Target: BLUF domain-containing protein from Microbacteriaceae (the sequence may be one domain of it): MTRQDETVLVSILYMSRANVPFDDRDMQELLTAARLRNTALGVSGLLVAKGGRFMQLLEGPAWSVDDRFAAISRDARHGDVKSLVREDIDRRRFDGWAMAYRAL

Starting design, an 86-residue minibinder: DEEEELEEVIEELEELAEEFLALIIRAIETGKAEKVFDLIEEFAEEADEKIKSFKPPDAKEELKKYAKRLILRVFLRAVRYLKKRR

Computed backbone of the complex, before any changes:
Amino acid sequence: MTRQDETVLVSILYMSRANVPFDDRDMQELLTAARLRNTALGVSGLLVAKGGRFMQLLEGPAWSVDDRFAAISRDARHGDVKSLVREDIDRRRFDGWAMAYRAL
Amino acid sequence: DEEEELEEVIEELEELAEEFLALIIRAIETGKAEKVFDLIEEFAEEADEKIKSFKPPDAKEELKKYAKRLILRVFLRAVRYLKKRR
Repeated sequence: MTRQDETVLVSILYMSRANVPFDDRDMQELLTAARLRNTALGVSGLLVAKGGRFMQLLEGPAWSVDDRFAAISRDARHGDVKSLVREDIDRRRFDGWAMAYRAL
Repeated sequence: DEEEELEEVIEELEELAEEFLALIIRAIETGKAEKVFDLIEEFAEEADEKIKSFKPPDAKEELKKYAKRLILRVFLRAVRYLKKRR
């Protein structure tokens, strides 16, 4: 049974570029930290990466998603952060994962 | 006739979304997956261009919201395609 505080939910989709090469260990460390923070905030995430470029979807309560996006935008490991979408949603499309990862 | 014009732009946005999804899937299949980021960004730009000429301001804002939902749909369908290939 999911929580009913999802009535004010948003999705943010953004792109960014790594400032330094990310090897598998770097990616695992990033994913571990993201999963911990997303779980604490009730945020679901999906990260797609290829060739030093990232695209990430975050879904959850608006305050939590905005807080996560602000923290991500301050992260020095990447730059050129470009938000493509911020939209209110009725339901999460990506549920059950604190941060899923797909390498292209 | 603003309503009819609105429906035409919606249909154009939906066709554009399907075209870009097909290009994204092709890029993944042919080992050119780095193009996926460019294709999603290009879709967003072309969707904005299709909406830019629409004049009624209230409906224009609704079109912008719908286009954003289409961008999310394209992204998620592409990711689902990647998952199925594994």

Every structure and every shift in binding described here was computed; none was tested by experiment.

### Mutant 1: K65→L / K83→R

The first mutant changed two lysines on the binder's helix 3, K65→L and K83→R, and its predicted affinity fell far below that of the starting design. Neither change was kept. K65 had made only a slight contact with the target's E87, while K83 sat near the target's R102, positive beside positive. In the mutant, neither new side chain could be placed with confidence, so there were no new contacts to read. Leucine gave up a positive charge near an acid, which may have hurt. Arginine kept the charge that already faced R102, so it offered no obvious relief. The two changes were made together, and the loss can't be assigned to either one.

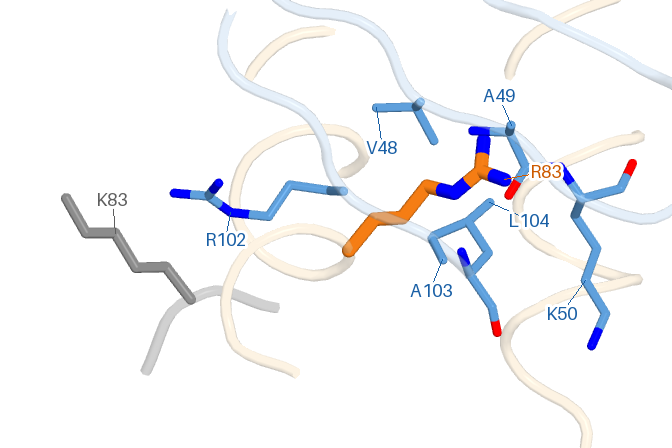
K83→R laid onto the earlier design's pose, near V48, A49, K50, R102, A103 and L104 of the target; the old side chain is gray, the new one orange and the target's residues blue. In every panel, a dashed line is a polar contact in that particular model; the text counts only contacts that most of the models share.

### Mutant 2: K68→N

This mutant carried one change on helix 3, K68→N, and predicted affinity rose. N68 became part of the working design. The original lysine had rested against the target's V85. Asparagine kept that contact, and also reached the target's E87, where it formed a hydrogen bond. A short polar side chain suits a spot with a nonpolar residue and an acid side by side, and the added hydrogen bond is the likeliest reason for the gain.

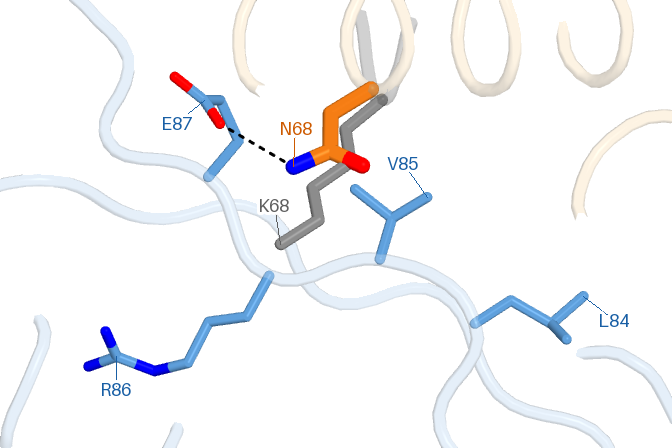
K68→N, with L84, V85, R86 and E87 of the target.

### Mutant 3: F75→W

Here the phenylalanine at position 75 of helix 3 was replaced by tryptophan, F75→W. Predicted affinity fell, and the working design kept F75. That phenylalanine sat among five nonpolar target residues: L13, L46, V48, M55 and L57. Tryptophan still touched four of them but lost L46. Elsewhere, the binder's R69 picked up a contact with the target's E87, which did not make up the difference. Tryptophan is also aromatic but larger, so the pocket was probably already well filled by phenylalanine.

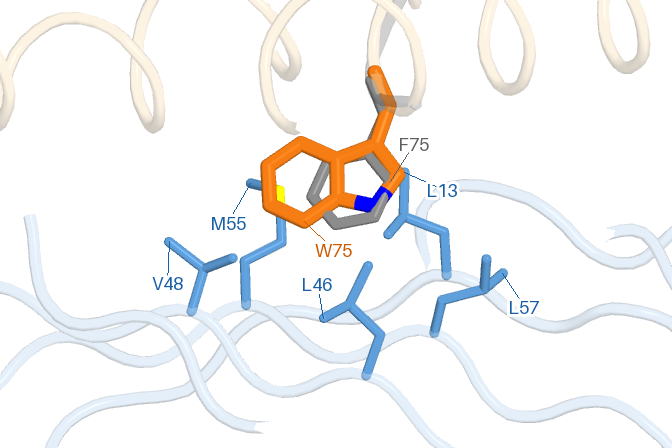
F75→W, with L13, L46, V48, M55 and L57 of the target.

### Mutant 4: F37→M

The change was F37→M, on helix 2, and predicted affinity stayed about where it was. The working design therefore went forward with F37. This phenylalanine had the widest set of contacts on its helix, touching V48, A49, K50, R53, F54, M55 and L104 of the target. Methionine kept all of these except V48, and the binder's E34 gained a contact with the target's K50. A long, flexible nonpolar side chain seems able to cover nearly the same ground as the aromatic ring.

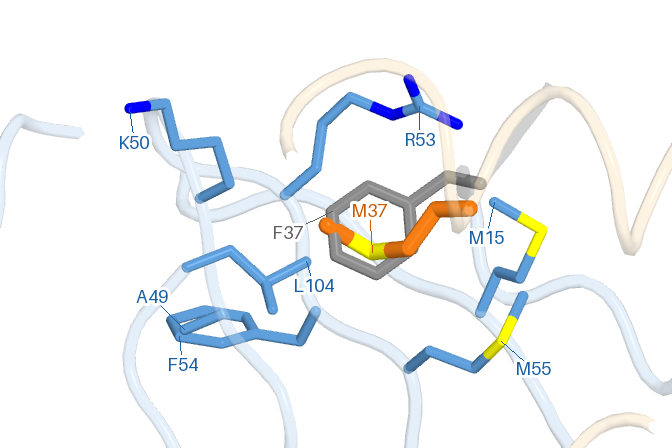
F37→M, with M15, A49, K50, R53, F54, M55 and L104 of the target.

### Mutant 5: N68→R / L72→V / L82→A

Three helix 3 positions changed at once, N68→R, L72→V and L82→A, and predicted affinity rose. All three changes entered the working design. R68 still lay against the target's V85, but the contact and hydrogen bond that N68 had made with E87 were gone. V72 kept V85, gave up L13, and gained L57 and R93. A82 was left with only a trace of the contact that L82 had made with the target's L104.

On contacts alone this looks like a trade, not a clear gain, so the contacts don't fully explain the result. Nor can the rise be credited to any one of the three.

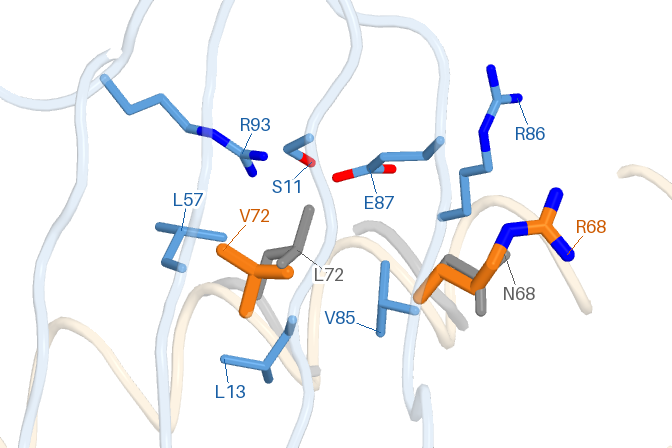
L72→V and N68→R, with S11, L13, L57, V85, R86, E87 and R93 of the target.

### Mutant 6: A33→V / I40→L

Two nonpolar residues on helix 2 were exchanged for other nonpolar ones, A33→V and I40→L. Predicted affinity fell, and both positions stayed as they were in the working design. A33 had touched the target's K50; the bulkier valine kept that and added L104. L40 held the same contact with M55 that I40 had made. What disappeared was F37's contact with the target's V48. The extra bulk may have shifted the helix slightly at F37's expense, but the pair was not separated, so this remains a guess.

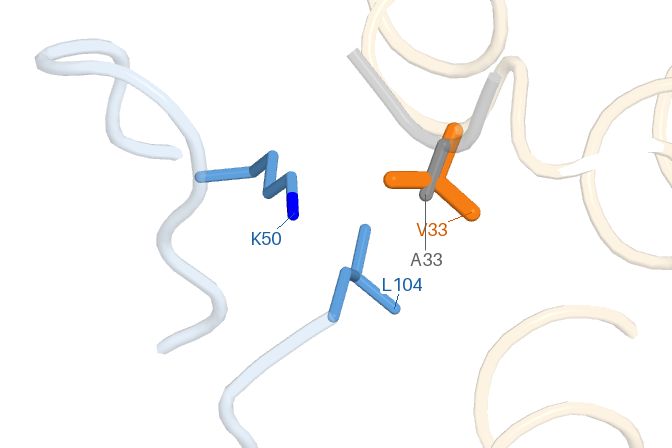
A33→V, with K50 and L104 of the target.

### Mutant 7: A33→Y / F75→I

This mutant combined A33→Y on helix 2 with F75→I on helix 3, and predicted affinity fell by a large margin. The working design was left unchanged. Y33 kept K50 and added L104. I75, however, held on to only L13 and M55 of the five target residues that F75 had touched, losing L46, V48 and L57. F37 and I40 both moved into contact with the target's M15, while E41 lost its packing contact with K82 and V72 lost V85.

Isoleucine is smaller than phenylalanine and not aromatic, so it probably left the pocket underfilled. The large tyrosine at 33 may have added to the damage.

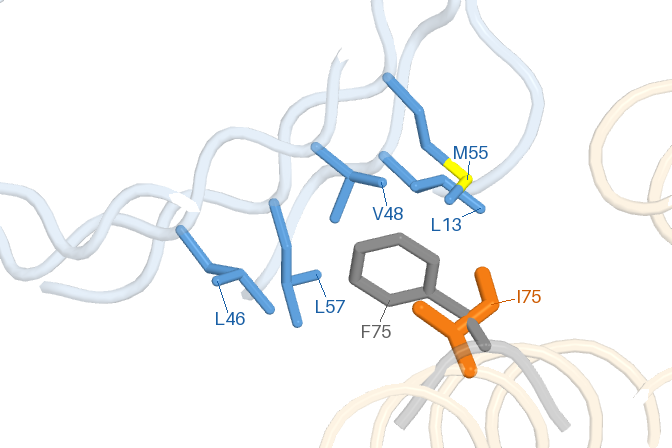
F75→I, with L13, L46, V48, M55 and L57 of the target.

### Mutant 8: A33→V / R68→A / F75→M

Three changes were made together: A33→V on helix 2, and R68→A and F75→M on helix 3. Predicted affinity fell steeply, and none of them was kept. In the working design, A33 touched K50, R68 lay on V85, and F75 filled its group of five nonpolar residues. The model could not settle the mutant on the target reliably, so its new contacts can't be described. Losing the aromatic ring at 75 is a plausible contributor, as is trimming R68 to a small side chain, but this mutant can't tell them apart.

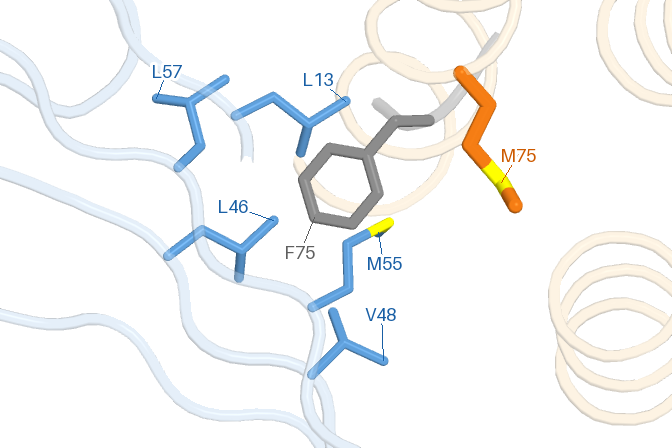
F75→M, with L13, L46, V48, M55 and L57 of the target.

### Mutant 9: F20→Y / D48→Y

Two tyrosines were introduced, F20→Y on helix 1 and D48→Y on helix 2. Predicted affinity rose, and both joined the working design. Position 20 had no lasting contact with the target before or after. D48 had none either, but Y48's side chain formed a hydrogen bond to the backbone of the target's L84. That new bond, made where a charged aspartate had done nothing visible, is the most likely source of the gain. F20→Y came along with it, though, and its share is unknown.

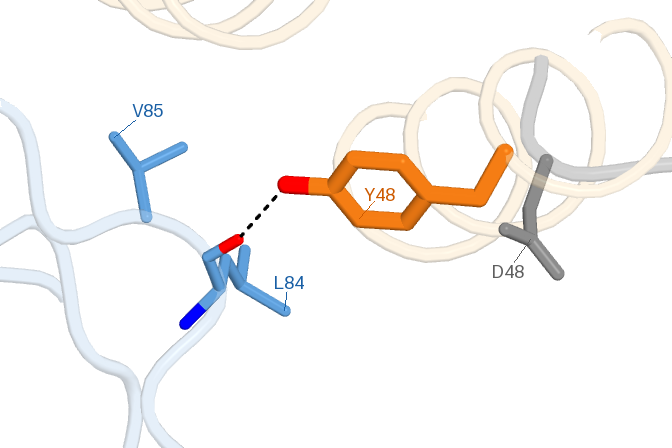
D48→Y, with L84 and V85 of the target.

### Mutant 10: A33→S

Position 33 on helix 2 was changed by itself, A33→S, and predicted affinity held level. The alanine remained in the working design. There it touched both K50 and L104 of the target. Serine, only slightly larger and polar, replaced those contacts with a hydrogen bond from its side chain to the backbone of L104. The new bond and the lost nonpolar contact seem to have roughly cancelled out.

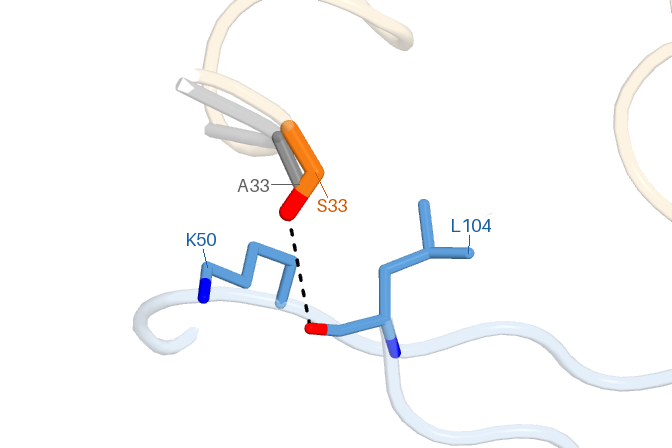
A33→S, with K50 and L104 of the target.

### Mutant 11: A33→T / R86→H

The changes were A33→T on helix 2 and R86→H in the loop at the binder's C-terminal end. Predicted affinity showed no real change, and neither was carried forward. T33 swapped alanine's contacts with K50 and L104 for a hydrogen bond to K50. The binder's R86 had no lasting contact with the target, and H86 gained only a faint one with R102. As with serine, a small polar side chain at 33 appears to be tolerated without being an improvement.

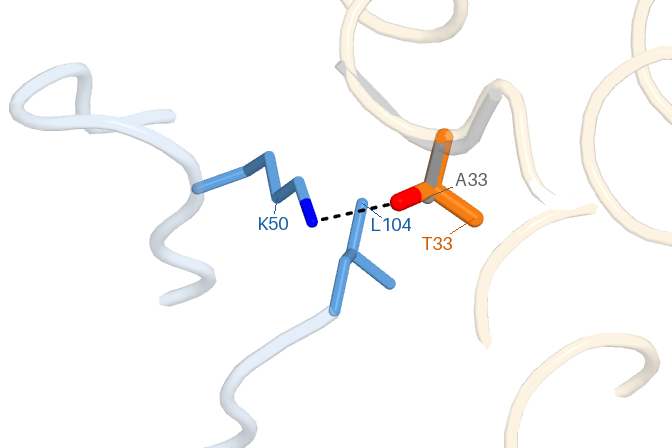
A33→T, with K50 and L104 of the target.

### Mutant 12: I40→V

I40→V shortened a nonpolar side chain on helix 2, and predicted affinity stayed flat. The working design kept I40. Isoleucine touched the target's M55, and so did valine. The two are close in shape and both nonpolar, so a similar result is what their chemistry would suggest.

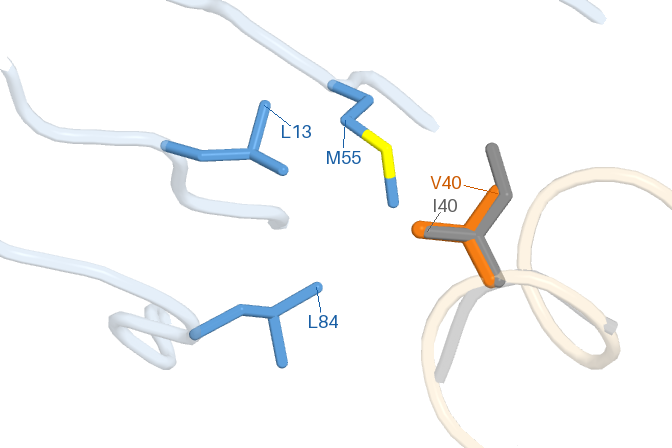
I40→V, with L13, M55 and L84 of the target.

### Mutant 13: F75→L

This time position 75 on helix 3 changed alone, F75→L, and predicted affinity fell. F75 stayed. Leucine touched only L13 and M55, losing L46, V48 and L57. Some contacts appeared elsewhere: F37 reached the target's M15, and L76 reached F94. K83, meanwhile, lost its contact with R102. Leucine is nonpolar but lacks the ring's breadth, and the new contacts around it apparently did not compensate.

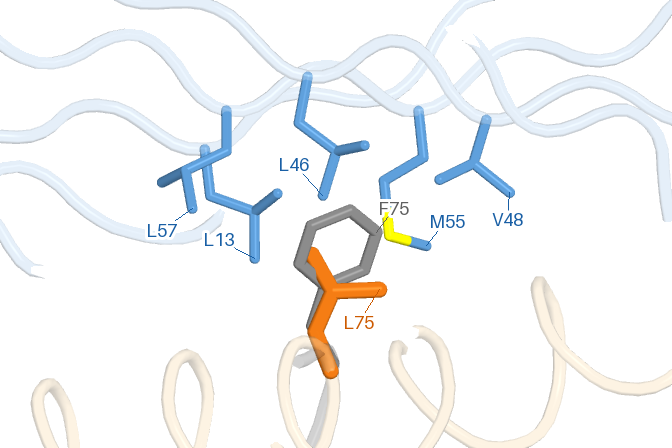
F75→L, with L13, L46, V48, M55 and L57 of the target.

### Mutant 14: K65→R

K65→R replaced one positive side chain on helix 3 with another, and predicted affinity was essentially unchanged. The lysine stayed in the working design. Both residues made no more than a marginal contact with the target's E87. With the charge preserved and so little contact at stake, a neutral result is easy to accept.

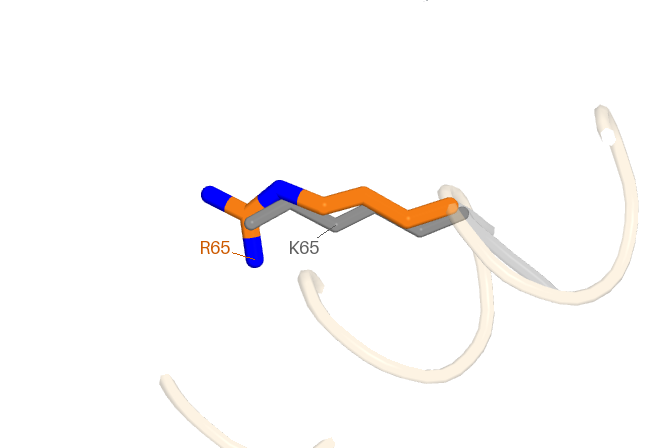
K65→R, with no target residue close enough to be drawn.

### Mutant 15: V36→L

The change was V36→L on helix 2. Predicted affinity barely moved, and V36 was retained. Valine had rested on the target's L104, and the larger leucine did the same. Around it, V72 gained R93 and V79 gained V48, while A33 lost K50. These small exchanges seem to have balanced, and the extra bulk at 36 brought no visible benefit.

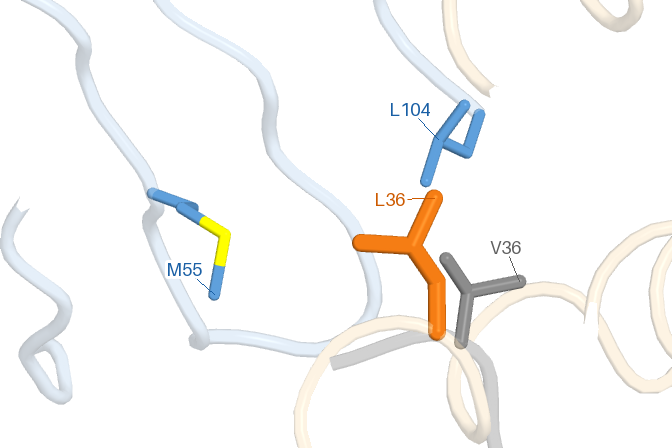
V36→L, with M55 and L104 of the target.

### Mutant 16: R26→K / L39→Y / E45→D

Three changes were combined: R26→K on helix 1, with L39→Y and E45→D on helix 2. Predicted affinity remained about the same, and none was adopted. Positions 26 and 39 had no lasting contact with the target in either version. E45 formed a salt bridge with the target's K82, and the shorter aspartate formed it too. Keeping the negative charge probably mattered more here than the length of the side chain.

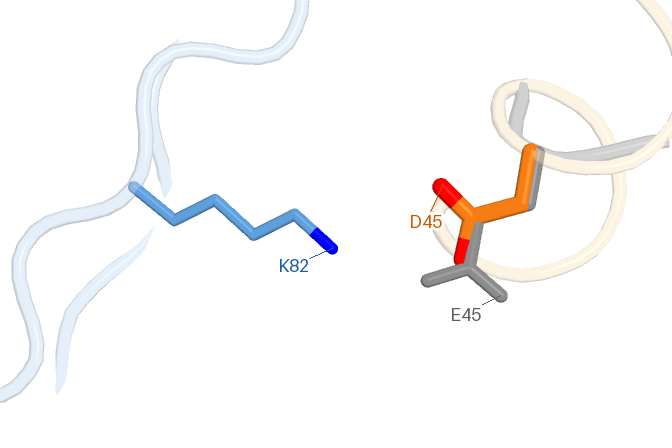
E45→D, with K82 of the target.

### Mutant 17: E45→G

E45→G removed the side chain at position 45 altogether, yet predicted affinity held steady. The working design still kept E45. The salt bridge with the target's K82 was lost, and glycine made no lasting contact in its place. E41 also pairs with K82 in the working design, which may be why the loss of one acid cost so little.

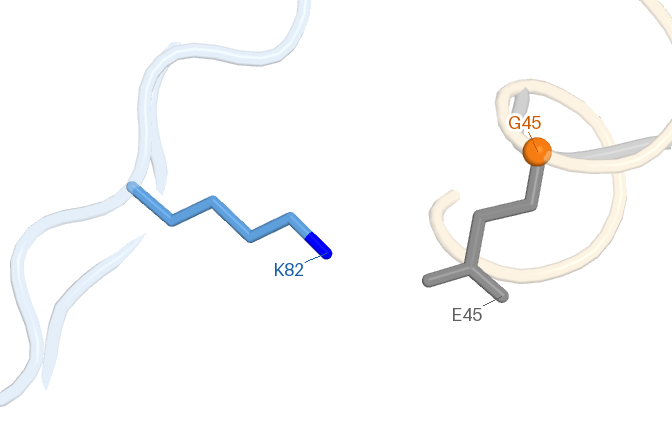
E45→G, with K82 of the target.

### Mutant 18: D38→A / E41→D / L76→F

This mutant changed D38→A and E41→D on helix 2, and L76→F on helix 3. Predicted affinity came out level, and all three were set aside. A38 lost the salt bridge that D38 had made with the target's R53. D41 kept its salt bridge with K82 and its contact with M15, and added L84. F76 reached well beyond L76's single contact with L57, also touching L46, R93 and F94. V79 gained V48, but A33 lost both K50 and L104. The larger ring at 76 may have offset the lost charge pair, though the combination can't show this.

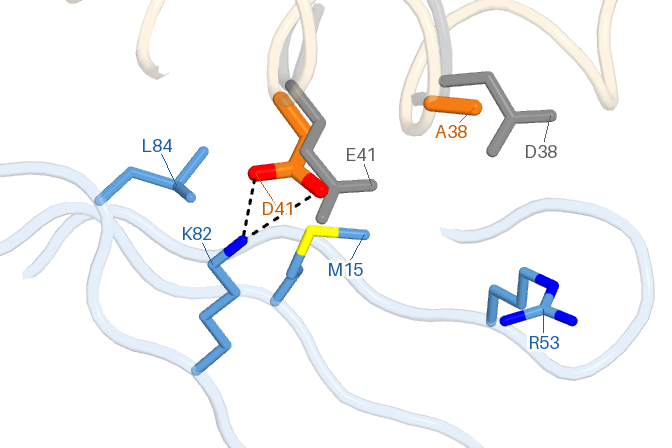
E41→D and D38→A, with M15, R53, K82 and L84 of the target.

### Mutant 19: E45→D / R86→Q

E45→D returned, now paired with R86→Q in the binder's C-terminal loop, and predicted affinity was again about the same. Neither change was taken up. D45 kept the salt bridge with the target's K82. Q86 formed a side-chain hydrogen bond to the backbone of A103, where R86 had made no lasting contact. A33 lost its contacts with K50 and L104, which may have cancelled the benefit of the new bond.

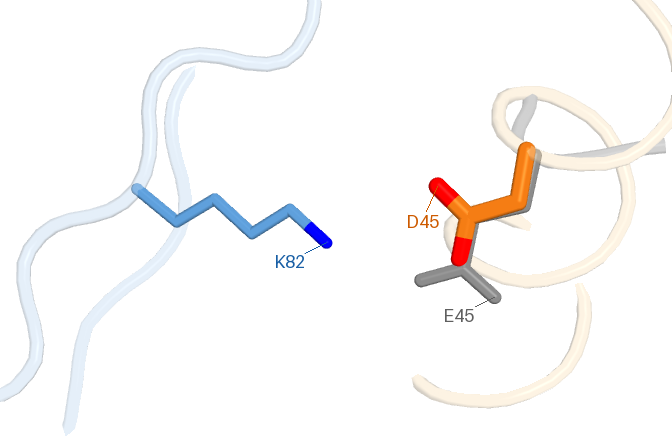
E45→D, with K82 of the target.

### Final design

The best design overall was the working design as it stood after mutant 9. It differs from the start by F20→Y, D48→Y, K68→R, L72→V and L82→A, and its predicted affinity is far higher than that of the starting design.

Final design: DEEEELEEVIEELEELAEEYLALIIRAIETGKAEKVFDLIEEFAEEAYEKIKSFKPPDAKEELKKYARRLIVRVFLRAVRYAKKRR

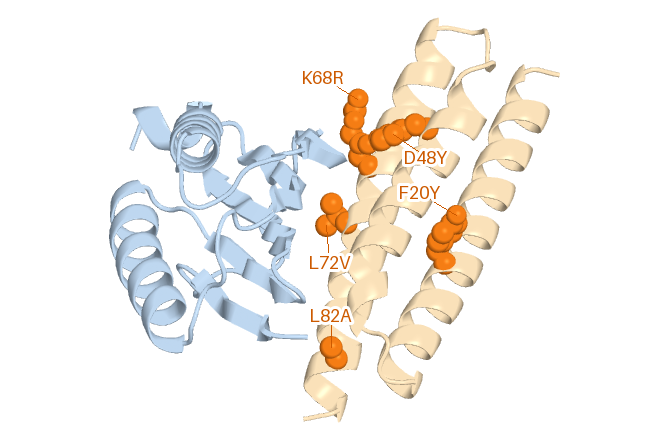
The whole final complex, with the target in pale blue, the binder in pale orange and the side chains that differ from the start shown as orange spheres.

### What this target wants from a binder

The predictions favor a binder that lays two helices across the target's nonpolar strand residues and places charged or polar groups around them. Position 75 is the clearest anchor. It wants phenylalanine, which fits among L13, L46, V48, M55 and L57. Tryptophan and leucine each lowered predicted affinity on their own, and the mutants with isoleucine or methionine fell further, though those carried other changes too.

On helix 2, position 37 wants a large nonpolar side chain, and methionine did about as well as phenylalanine. Positions 36 and 40 want nonpolar residues of moderate size: valine or leucine at 36, isoleucine or valine at 40. Position 33 is best kept small. Alanine and serine were equivalent, and threonine looked harmless alongside another change. Valine and tyrosine appeared only in combinations that lost predicted affinity, so they are doubtful but not ruled out.

The target's K82 favors acids opposite it, at 41 and 45, although the one at 45 could be removed without a predicted cost. Tyrosine at 48 looks useful for its hydrogen bond to the backbone of L84. At 68, next to V85 and E87, asparagine improved on lysine, and arginine came in with a further gain shared with V72 and A82.

The things to avoid are shrinking or enlarging the ring at 75, and adding bulk at 33 without testing it alone. Replacing K65 with a nonpolar residue also looks risky, since arginine was neutral there while leucine appeared in a mutant that failed badly, together with K83→R. Finally, a new contact is not a gain in itself: several mutants added contacts or hydrogen bonds and were predicted to bind no better.